The target is part of RecQ, an ATP-dependent helicase that unwinds DNA. Its site is a largely helical surface where hydrophobic side chains lie among acidic ones, and the starting design is a 63-residue minibinder with two helices joined by a loop.

Target sequence: MNVPPFVIFQDPSLEAMATIYPITPDELQNIPGVGAGKAKRYGNEFIALIKKHVEENEIERPEDLRVRTVANKSKVKVSIIQRIDRKVALEEIALTNGLEFTELLDEIEAIVYSGTRINIDYFLKDVMDEDHIEEIYSYFKESETDNLEIAVDELGGDYTEEEIRLIRIKFLSEMAN

Starting binder: SNREAQLRLAKLLYRQESNKSKLIFKVLEKTGAFESGVESQIELYFKSEKKVEILKKKIKKLQ

Here is the predicted structure of the unmutated complex.
């Protein structure tokens, strides 16, 4: 291609493609920073590339798993809350709602930030050692910020971003009064 | 903690991050970002690869 790579796709577009896996022109156009012009100019090559990648790795795209959504996000949030109340494993909640695990964490964070208390202790105790839960929780107790990128750096890279997000959800839900 | 639940989650995250990393690599290769040295995009790839390595080690430890 005869243009600088960042002219083709910007950084947010790359991240969105690697989460959404667009395999149609319409899906590609809905990627942030990709419009009709870029989709027409480059779209066929990248759609073919992404299709092959999805097939080779047997990826279940979130879009293929979702219940058809015209899309009442409050119904998804109510379903998430109800299933957490019934102590359903979070990866199962993500699967039944057609969400990647990180997308589910986005939804749970939105619920907590809106002021709804949730309790995911049943899940944390199943998927994390107690000393790790305590270490990350103590970090947030002493921190002046809830910023995820700062937390990842301060905790020395010993934890996945998702592990830290899970404990941040617990911390924020408990501290919201 | 339940070791089976820890392993199940680690494998889920490993599969998701590995697939993400592989696609980022293929797109950057196609656009020429590695050849041109687009540092921010190359860093996105290496950040994803670092997550994959952490998850791989965690899976080995839990097995």
């Amino acid at each position: 291609m005869n243009v600088p790579p960042f002219v083709i796709f910007q950084d947010p577009s790359l991240e969105a493609m690697a989460t959404i896996y667009p395999i149609t022109p319409d899906e590609l156009q809905n990627i942030p920073g990709v419009g009709a012009g870029k989709a027409k100019r480059y779209g066929n090559e990248f759609i073919a590339l992404i299709k092959k990648h999805v097939e080779e790795n047997e990826i279940e795209r979130p879009e293929d798993l979702r219940v058809r959504t015209v899309a009442n996000k409050s119904k998804v949030k109510v379903s998430i809350i109800q299933r957490i109340d019934r102590k359903v494993a979070l990866e199962e909640i993500a699967l039944t709602n057609g969400l990647e695990f990180t997308e589910l964490l986005d939804e749970i964070e939105a619920i907590v930030y809106s002021g709804t208390r949730i309790n995911i202790d049943y899940f944390l105790k199943d998927v994390m050692d107690e000393d790790h839960i305590e270490e990350i929780y103590s970090y947030f107790k002493e921190s002046e910020t809830d910023n995820l990128e700062i937390a990842v750096d301060e905790l020395g890279g010993d934890y996945t971003e998702e592990e830290i997000r899970l404990i941040r959800i617990k911390f924020l839900s408990e501290m919201a009064n | 903690s339940n070791r089976e639940a820890q392993l199940r989650l680690a494998k889920l995250l490993y599969r998701q991050e590995s697939n993400k990393s592989k696609l980022i690599f293929k797109v950057l290769e196609k656009t020429g970002a590695f050849e041109s040295g687009v540092e921010s995009q190359i860093e996105l790839y290496f950040k994803s690869e670092k997550k994959v390595e952490i998850l791989k080690k965690k899976i080995k430890k839990l097995q």

Every structure and outcome here is computed, and none is measured. Each variant makes one or two swaps in the template, meaning the best design so far, and is compared with it.

## Variant 1: A10V and A33S

Do A10V and A33S give the target a stronger partner than the template? Prediction: no, a far weaker one.

Binder A10, in helix 1, has no steady target contact, while A33, in the loop, rests on target P5. The variant cannot be placed reliably on the target, so contacts cannot explain the loss or assign blame.

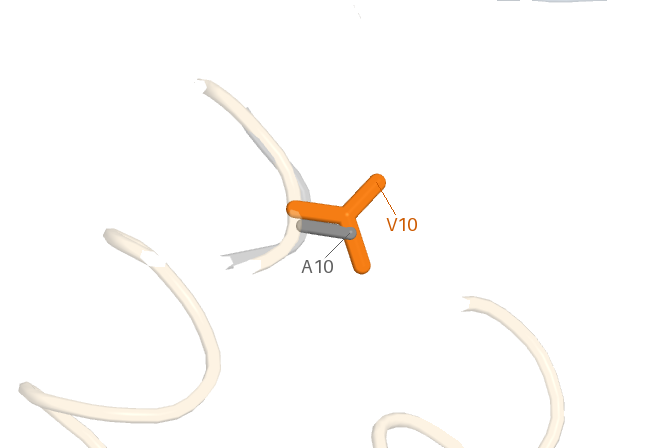
A10V laid onto the earlier pose, old side chain gray and new orange, with no target residue (otherwise blue) near enough to draw. Here and below, any dashes link polar atoms that lie close in one sampled model; the discussion ignores those that don't recur across predictions.

## Variant 2: L9T

Which way does affinity move with L9T? Prediction: upward.

In helix 1, binder L9 lies against target F101, F123 and V127. The smaller, polar threonine meets target E91 instead, and the links from binder N2 to target D126 and from binder R8 to target E91 disappear. Leaving that hydrophobic patch may let the helix settle more favorably. L9T joins the template.

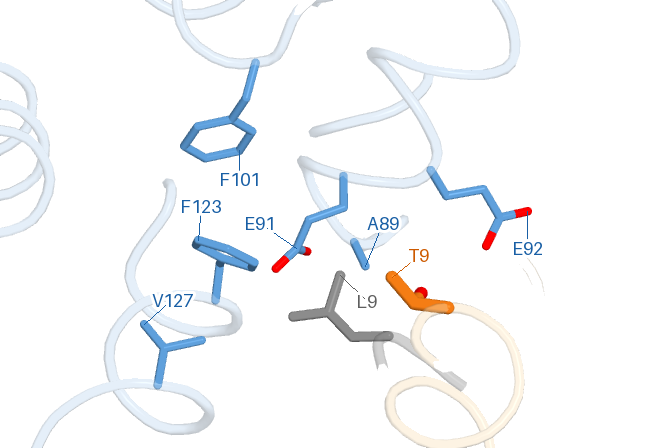
L9T with target A89, E91, E92, F101, F123 and V127.

## Variant 3: S36V

Would S36V make a stronger or a weaker candidate? Prediction: neither; it seems equivalent.

Serine and valine at this loop position both touch target P5, and the added hydrophobic surface apparently buys nothing. The template keeps S36.

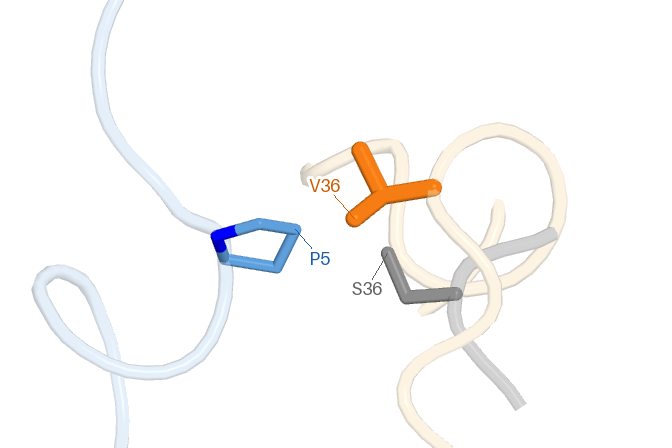
S36V beside target P5.

## Variant 4: A33L and L44F

Is a variant with A33L and L44F likely to gain or lose affinity? Prediction: likely to lose a great deal.

Binder residue 33 moves from target P5 to F6, and binder S36 and V38 also leave P5. In helix 2, F44 adds target L14 to leucine's contacts with D11 and E15. Extra bulk may dislodge the loop, though either swap could be responsible.

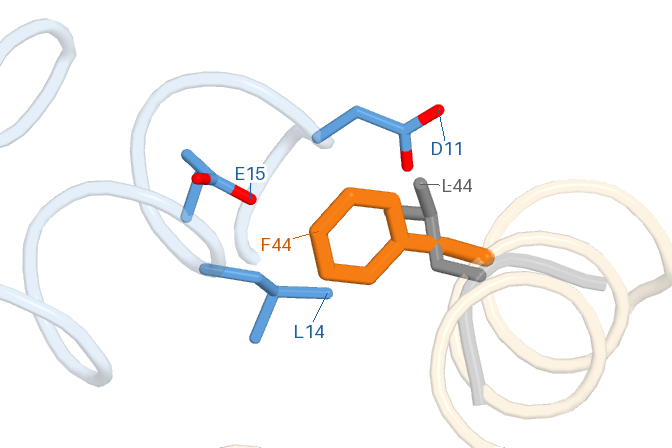
L44F with target D11, L14 and E15, the old binder overlaid on the new pose.

## Variant 5: R15H and Q41L

Do R15H and Q41L make a stronger partner? Prediction: no, a weaker one.

Binder R15, in helix 1, hydrogen-bonds to the backbone of target N57 and E58; the shorter histidine makes no lasting contact. In helix 2, leucine gives up Q41's hydrogen bonds to target D11 and the F9 backbone. Either loss could matter.

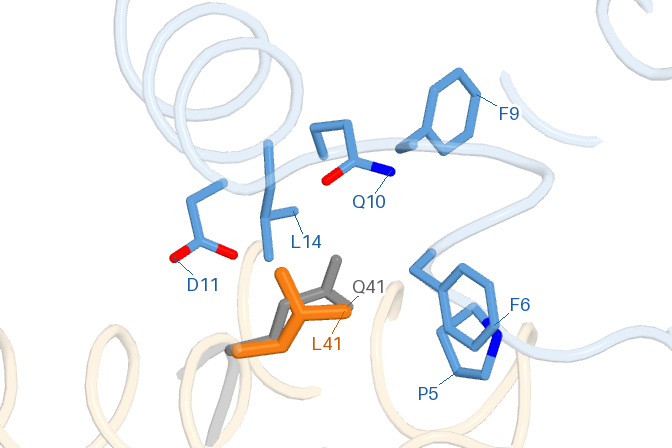
Q41L with target F9, D11 and L14, the old binder overlaid on the new pose.

## Variant 6: T9F

Where does T9F take affinity? Prediction: downward.

The binder trades threonine's contact with target E91 for a ring against target F101, F123, V127 and L166. That looks chemically well matched, but phenylalanine, like leucine, may hold the binder in a less favorable position overall.

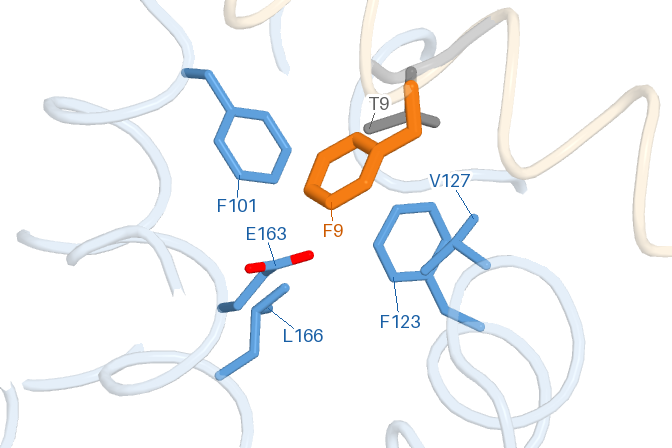
T9F with target F101, F123, V127 and L166, the old binder overlaid on the new pose.

## Variant 7: L28W

Would L28W be a stronger or a weaker candidate? Prediction: much weaker, it seems.

Binder L28, in helix 1, sits against target L14. Tryptophan loses that contact, and binder Q41 loses its hydrogen bond to target D11. The rigid double ring is probably too large here.

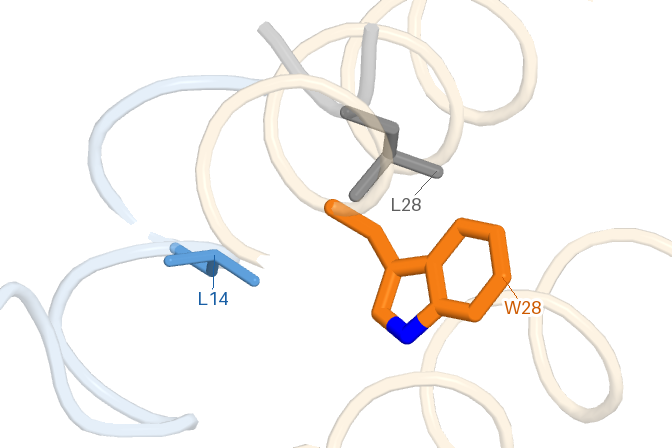
L28W beside target L14.

## Variant 8: T9L and E39K

Are T9L and E39K likely to raise or lower affinity? Prediction: likely to lower it.

Binder residue 9 leaves target E91 and returns to F101, F123 and V127. Binder position 39, in helix 2, makes no steady contact with either charge. Undoing L9T is the likelier cause, although E39K is not tested alone.

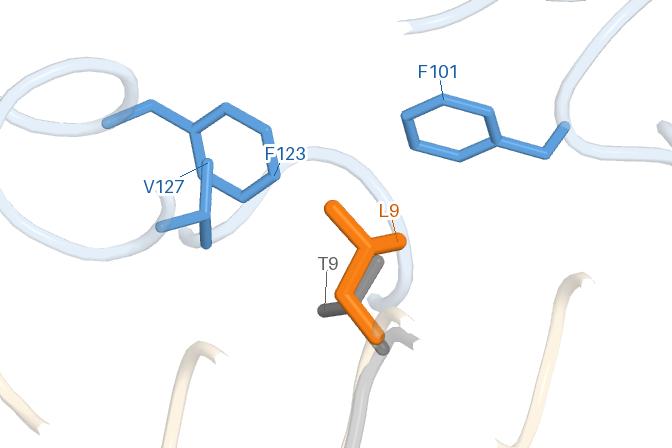
T9L with target F101, F123 and V127, the old binder overlaid on the new pose.

## Variant 9: Q41E

Does Q41E give the target a stronger partner? Prediction: no, an equivalent one.

Glutamate keeps glutamine's contact with target L14, but loses its hydrogen bonds and brings a negative charge near target D11. The contacts do not explain why this is tolerated. Q41 stays.

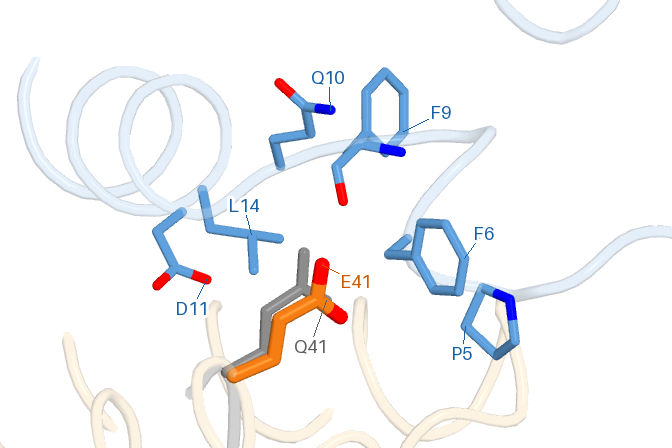
Q41E with target F9, D11 and L14, the old binder overlaid on the new pose.

## Variant 10: Q41L

Which way does affinity move with Q41L alone? Prediction: downward.

Leucine touches target D11 but lacks glutamine's hydrogen bonds and its contact with target L14, so this swap is costly even without R15H. Since glutamate is tolerated, a slender, polar-tipped side chain may matter more than the bonds themselves.

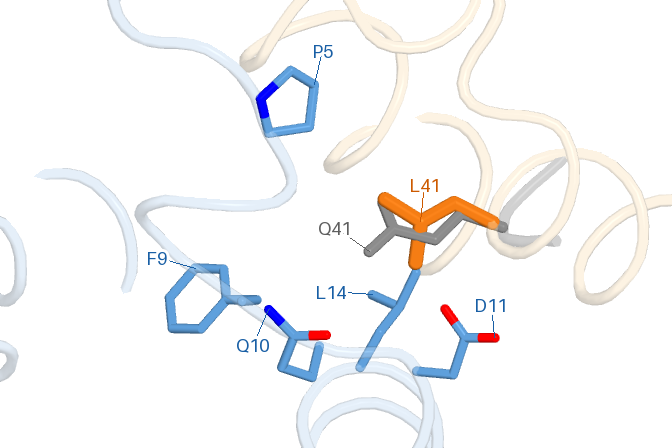
Q41L with target F9, D11 and L14, the old binder overlaid on the new pose.

## Variant 11: R8Q and A33G

Would R8Q with A33G be a stronger or a weaker candidate? Prediction: weaker, it seems.

In the template's helix 1, R8 forms a salt bridge with target E92, which neutral glutamine loses. Glycine removes A33's methyl group, and binder residues 31, 33 and 36 all leave target P5. The two effects cannot be separated.

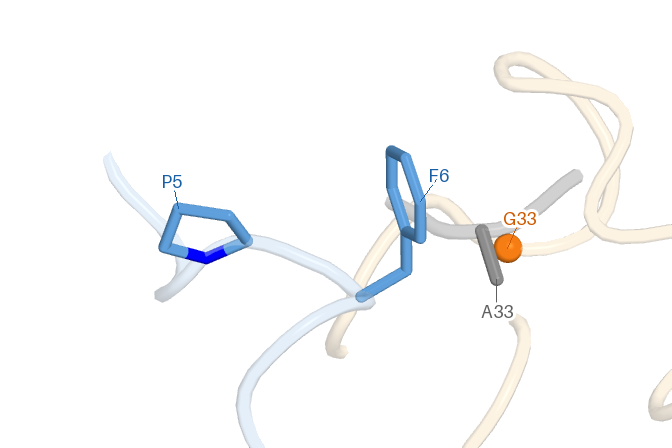
A33G with target P5 and F6.

## Variant 12: K30M and Q41Y

Is the binder likely to gain or lose affinity with K30M and Q41Y? Prediction: likely to lose it.

In helix 1, methionine keeps lysine's contacts with target E45, F46 and L49. Tyrosine retains the hydrogen bond to target F9's backbone but not to D11, and binder L28 comes off target L14. The ring's bulk or the missing charge near E45 could be responsible.

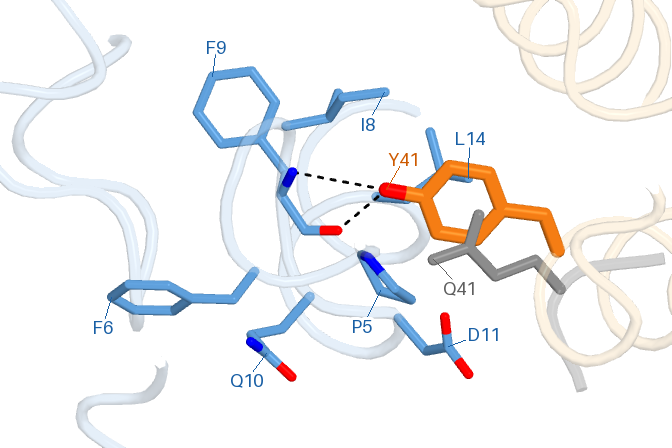
Q41Y with target F9, D11 and L14.

## Variant 13: R8H and L28M

Do R8H and L28M make a stronger partner than the template? Prediction: yes, a stronger one.

Histidine replaces arginine's salt bridge to target E92 with a hydrogen bond, and binder T9 and L12 now engage E92 too. Flexible methionine keeps leucine's contact with target L14, which binder I24 also reaches. Either region may fit more snugly, so neither swap gets sole credit. Both enter the template.

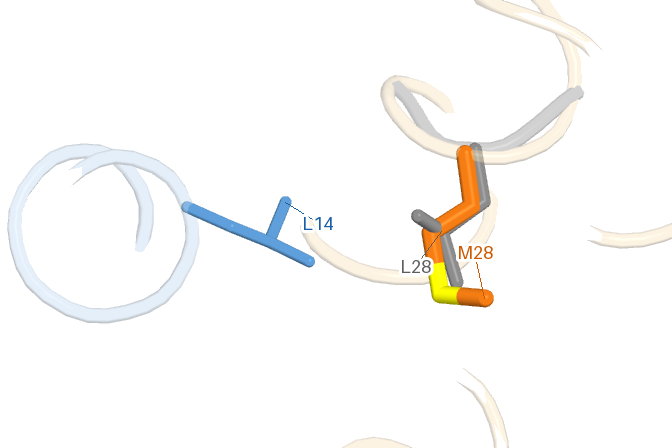
L28M beside target L14.

## Variant 14: Q6N and L23F

Where does affinity go with Q6N and L23F? Prediction: downward.

Both sit in helix 1. The shorter asparagine loses Q6's hydrogen bond to target D126. Phenylalanine keeps L23's contacts with target A18, Y21, I50 and H53 and adds M17 and L49. Meanwhile binder H8 and T9 lose their hydrogen bonds to target E92, suggesting that one swap or both shift the helix.

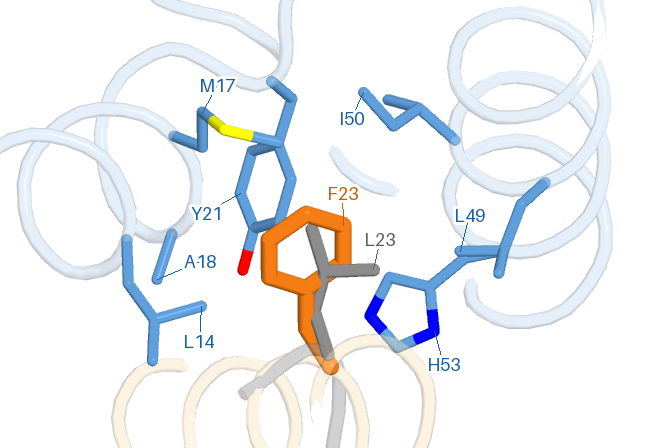
L23F with target M17, A18, Y21, L49, I50 and H53.

## Variant 15: V27K

Would V27K be a stronger or a weaker candidate? Prediction: far weaker, it seems.

Binder V27, in helix 1, nestles among target L14, M17 and F46. With lysine, no reliable bound arrangement emerges, probably because burying a charge among hydrophobic side chains is so costly.

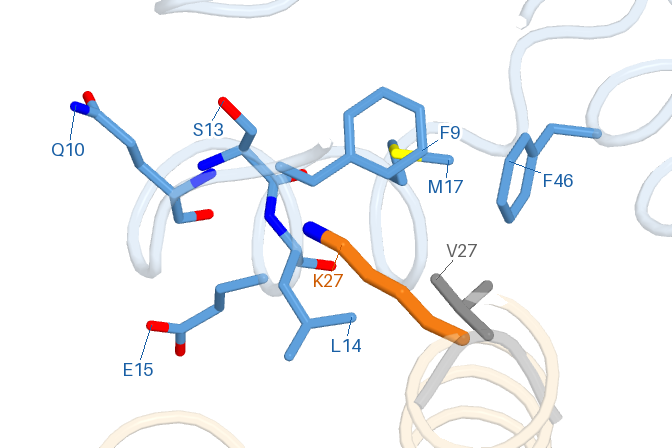
V27K laid onto the earlier pose, with target L14, M17 and F46.

## Variant 16: L23F

Is L23F alone likely to raise or lower affinity? Prediction: likely to lower it.

The ring again adds target M17 and L49 to leucine's contacts, but binder T9, I24 and K26 lose touch with target A89, L14 and L49, respectively. It seems to overfill the pocket at the expense of the rest of the helix.

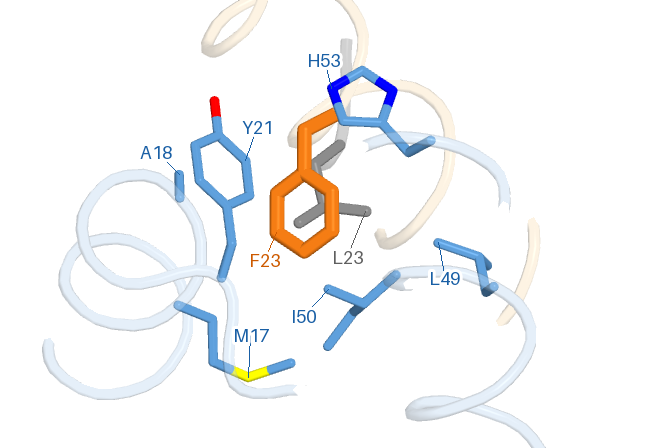
L23F amid target M17, A18, Y21, L49, I50 and H53.

## Variant 17: L12D and Q16N

Do L12D and Q16N give the target a stronger partner? Prediction: no, a much weaker one.

In helix 1, binder L12 leans on target E92 and binder Q16 on target L95. The variant has no dependable placement. Aspartate might repel E92 and asparagine might fall short of L95, but both ideas are conjecture.

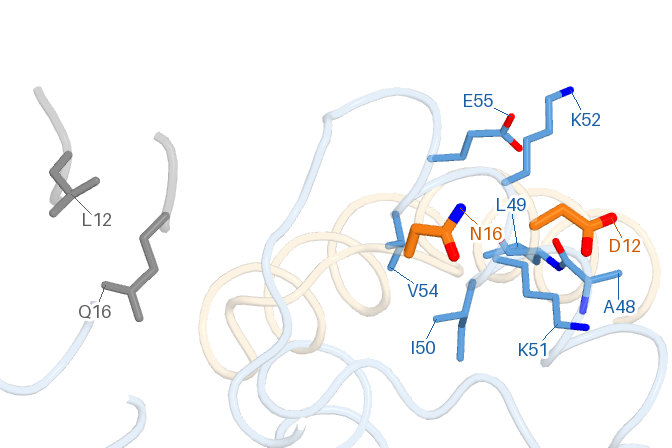
L12D and Q16N laid onto the earlier pose, with target residues including L49, I50, V54 and E55.

## Variant 18: M28W

Which way does M28W move affinity? Prediction: sharply downward.

Tryptophan loses methionine's contact with target L14, and binder T31, A33 and V38 pull away from target P5. As with L28W, the ring appears too bulky.

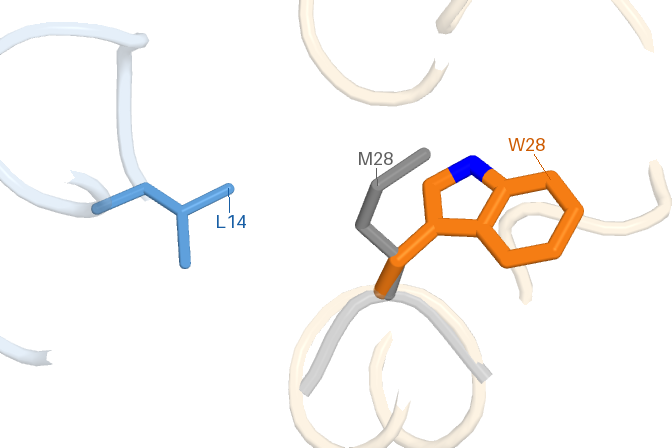
M28W beside target L14.

## Variant 19: V27I

Would V27I be a stronger or a weaker candidate? Prediction: stronger, it seems.

Like valine, isoleucine meets target L14, M17 and F46. Its extra carbon plausibly fills this hydrophobic hollow better, although binder Q6 loses its hydrogen bond to target D126. V27I joins the template.

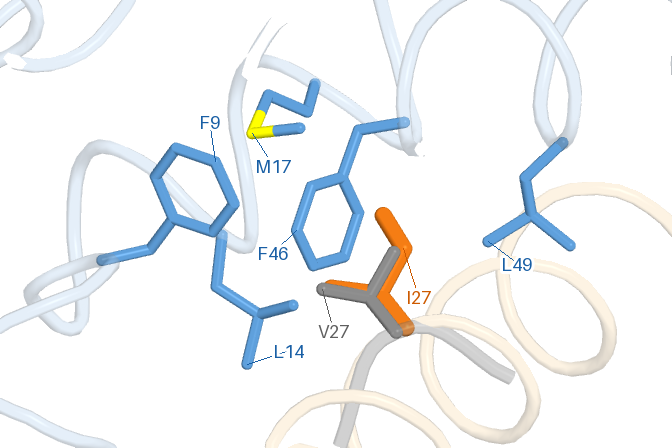
V27I with target F9, L14, M17, F46 and L49.

## What this target wants

The best design overall carries R8H, L9T, V27I and L28M. It is predicted to bind far better than the start, with a confidently modelled interface.

Final binder: SNREAQLHTAKLLYRQESNKSKLIFKIMEKTGAFESGVESQIELYFKSEKKVEILKKKIKKLQ

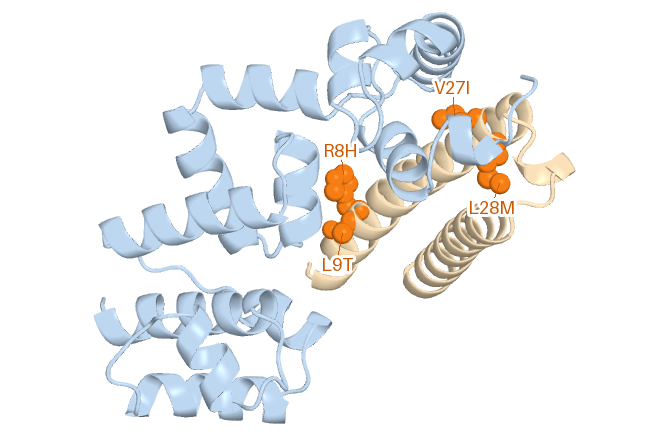
The final complex, target pale blue and binder pale orange, with side chains changed from the start as orange spheres.

The predictions favor a hydrophobic face of medium-sized side chains on helix 1: leucine at 23 against target A18, Y21, I50 and H53, isoleucine at 27 against target L14, M17 and F46, and methionine at 28 on target L14. Earlier in that helix, they favor small, polar threonine at 9 and histidine at 8, both hydrogen-bonded to target E92, though H8 and M28 are supported only as a pair.

At binder position 41, they favor glutamine or glutamate over leucine, while position 36 accepts serine or valine. Binder L12, R15, Q16 and the small A33 on target P5 look worth keeping, on the weaker evidence of double swaps. The things to avoid in the binder are a charge at 27, aromatic bulk at 23 or 28, and large hydrophobic residues at 9, even when the bigger side chain touches more of the target.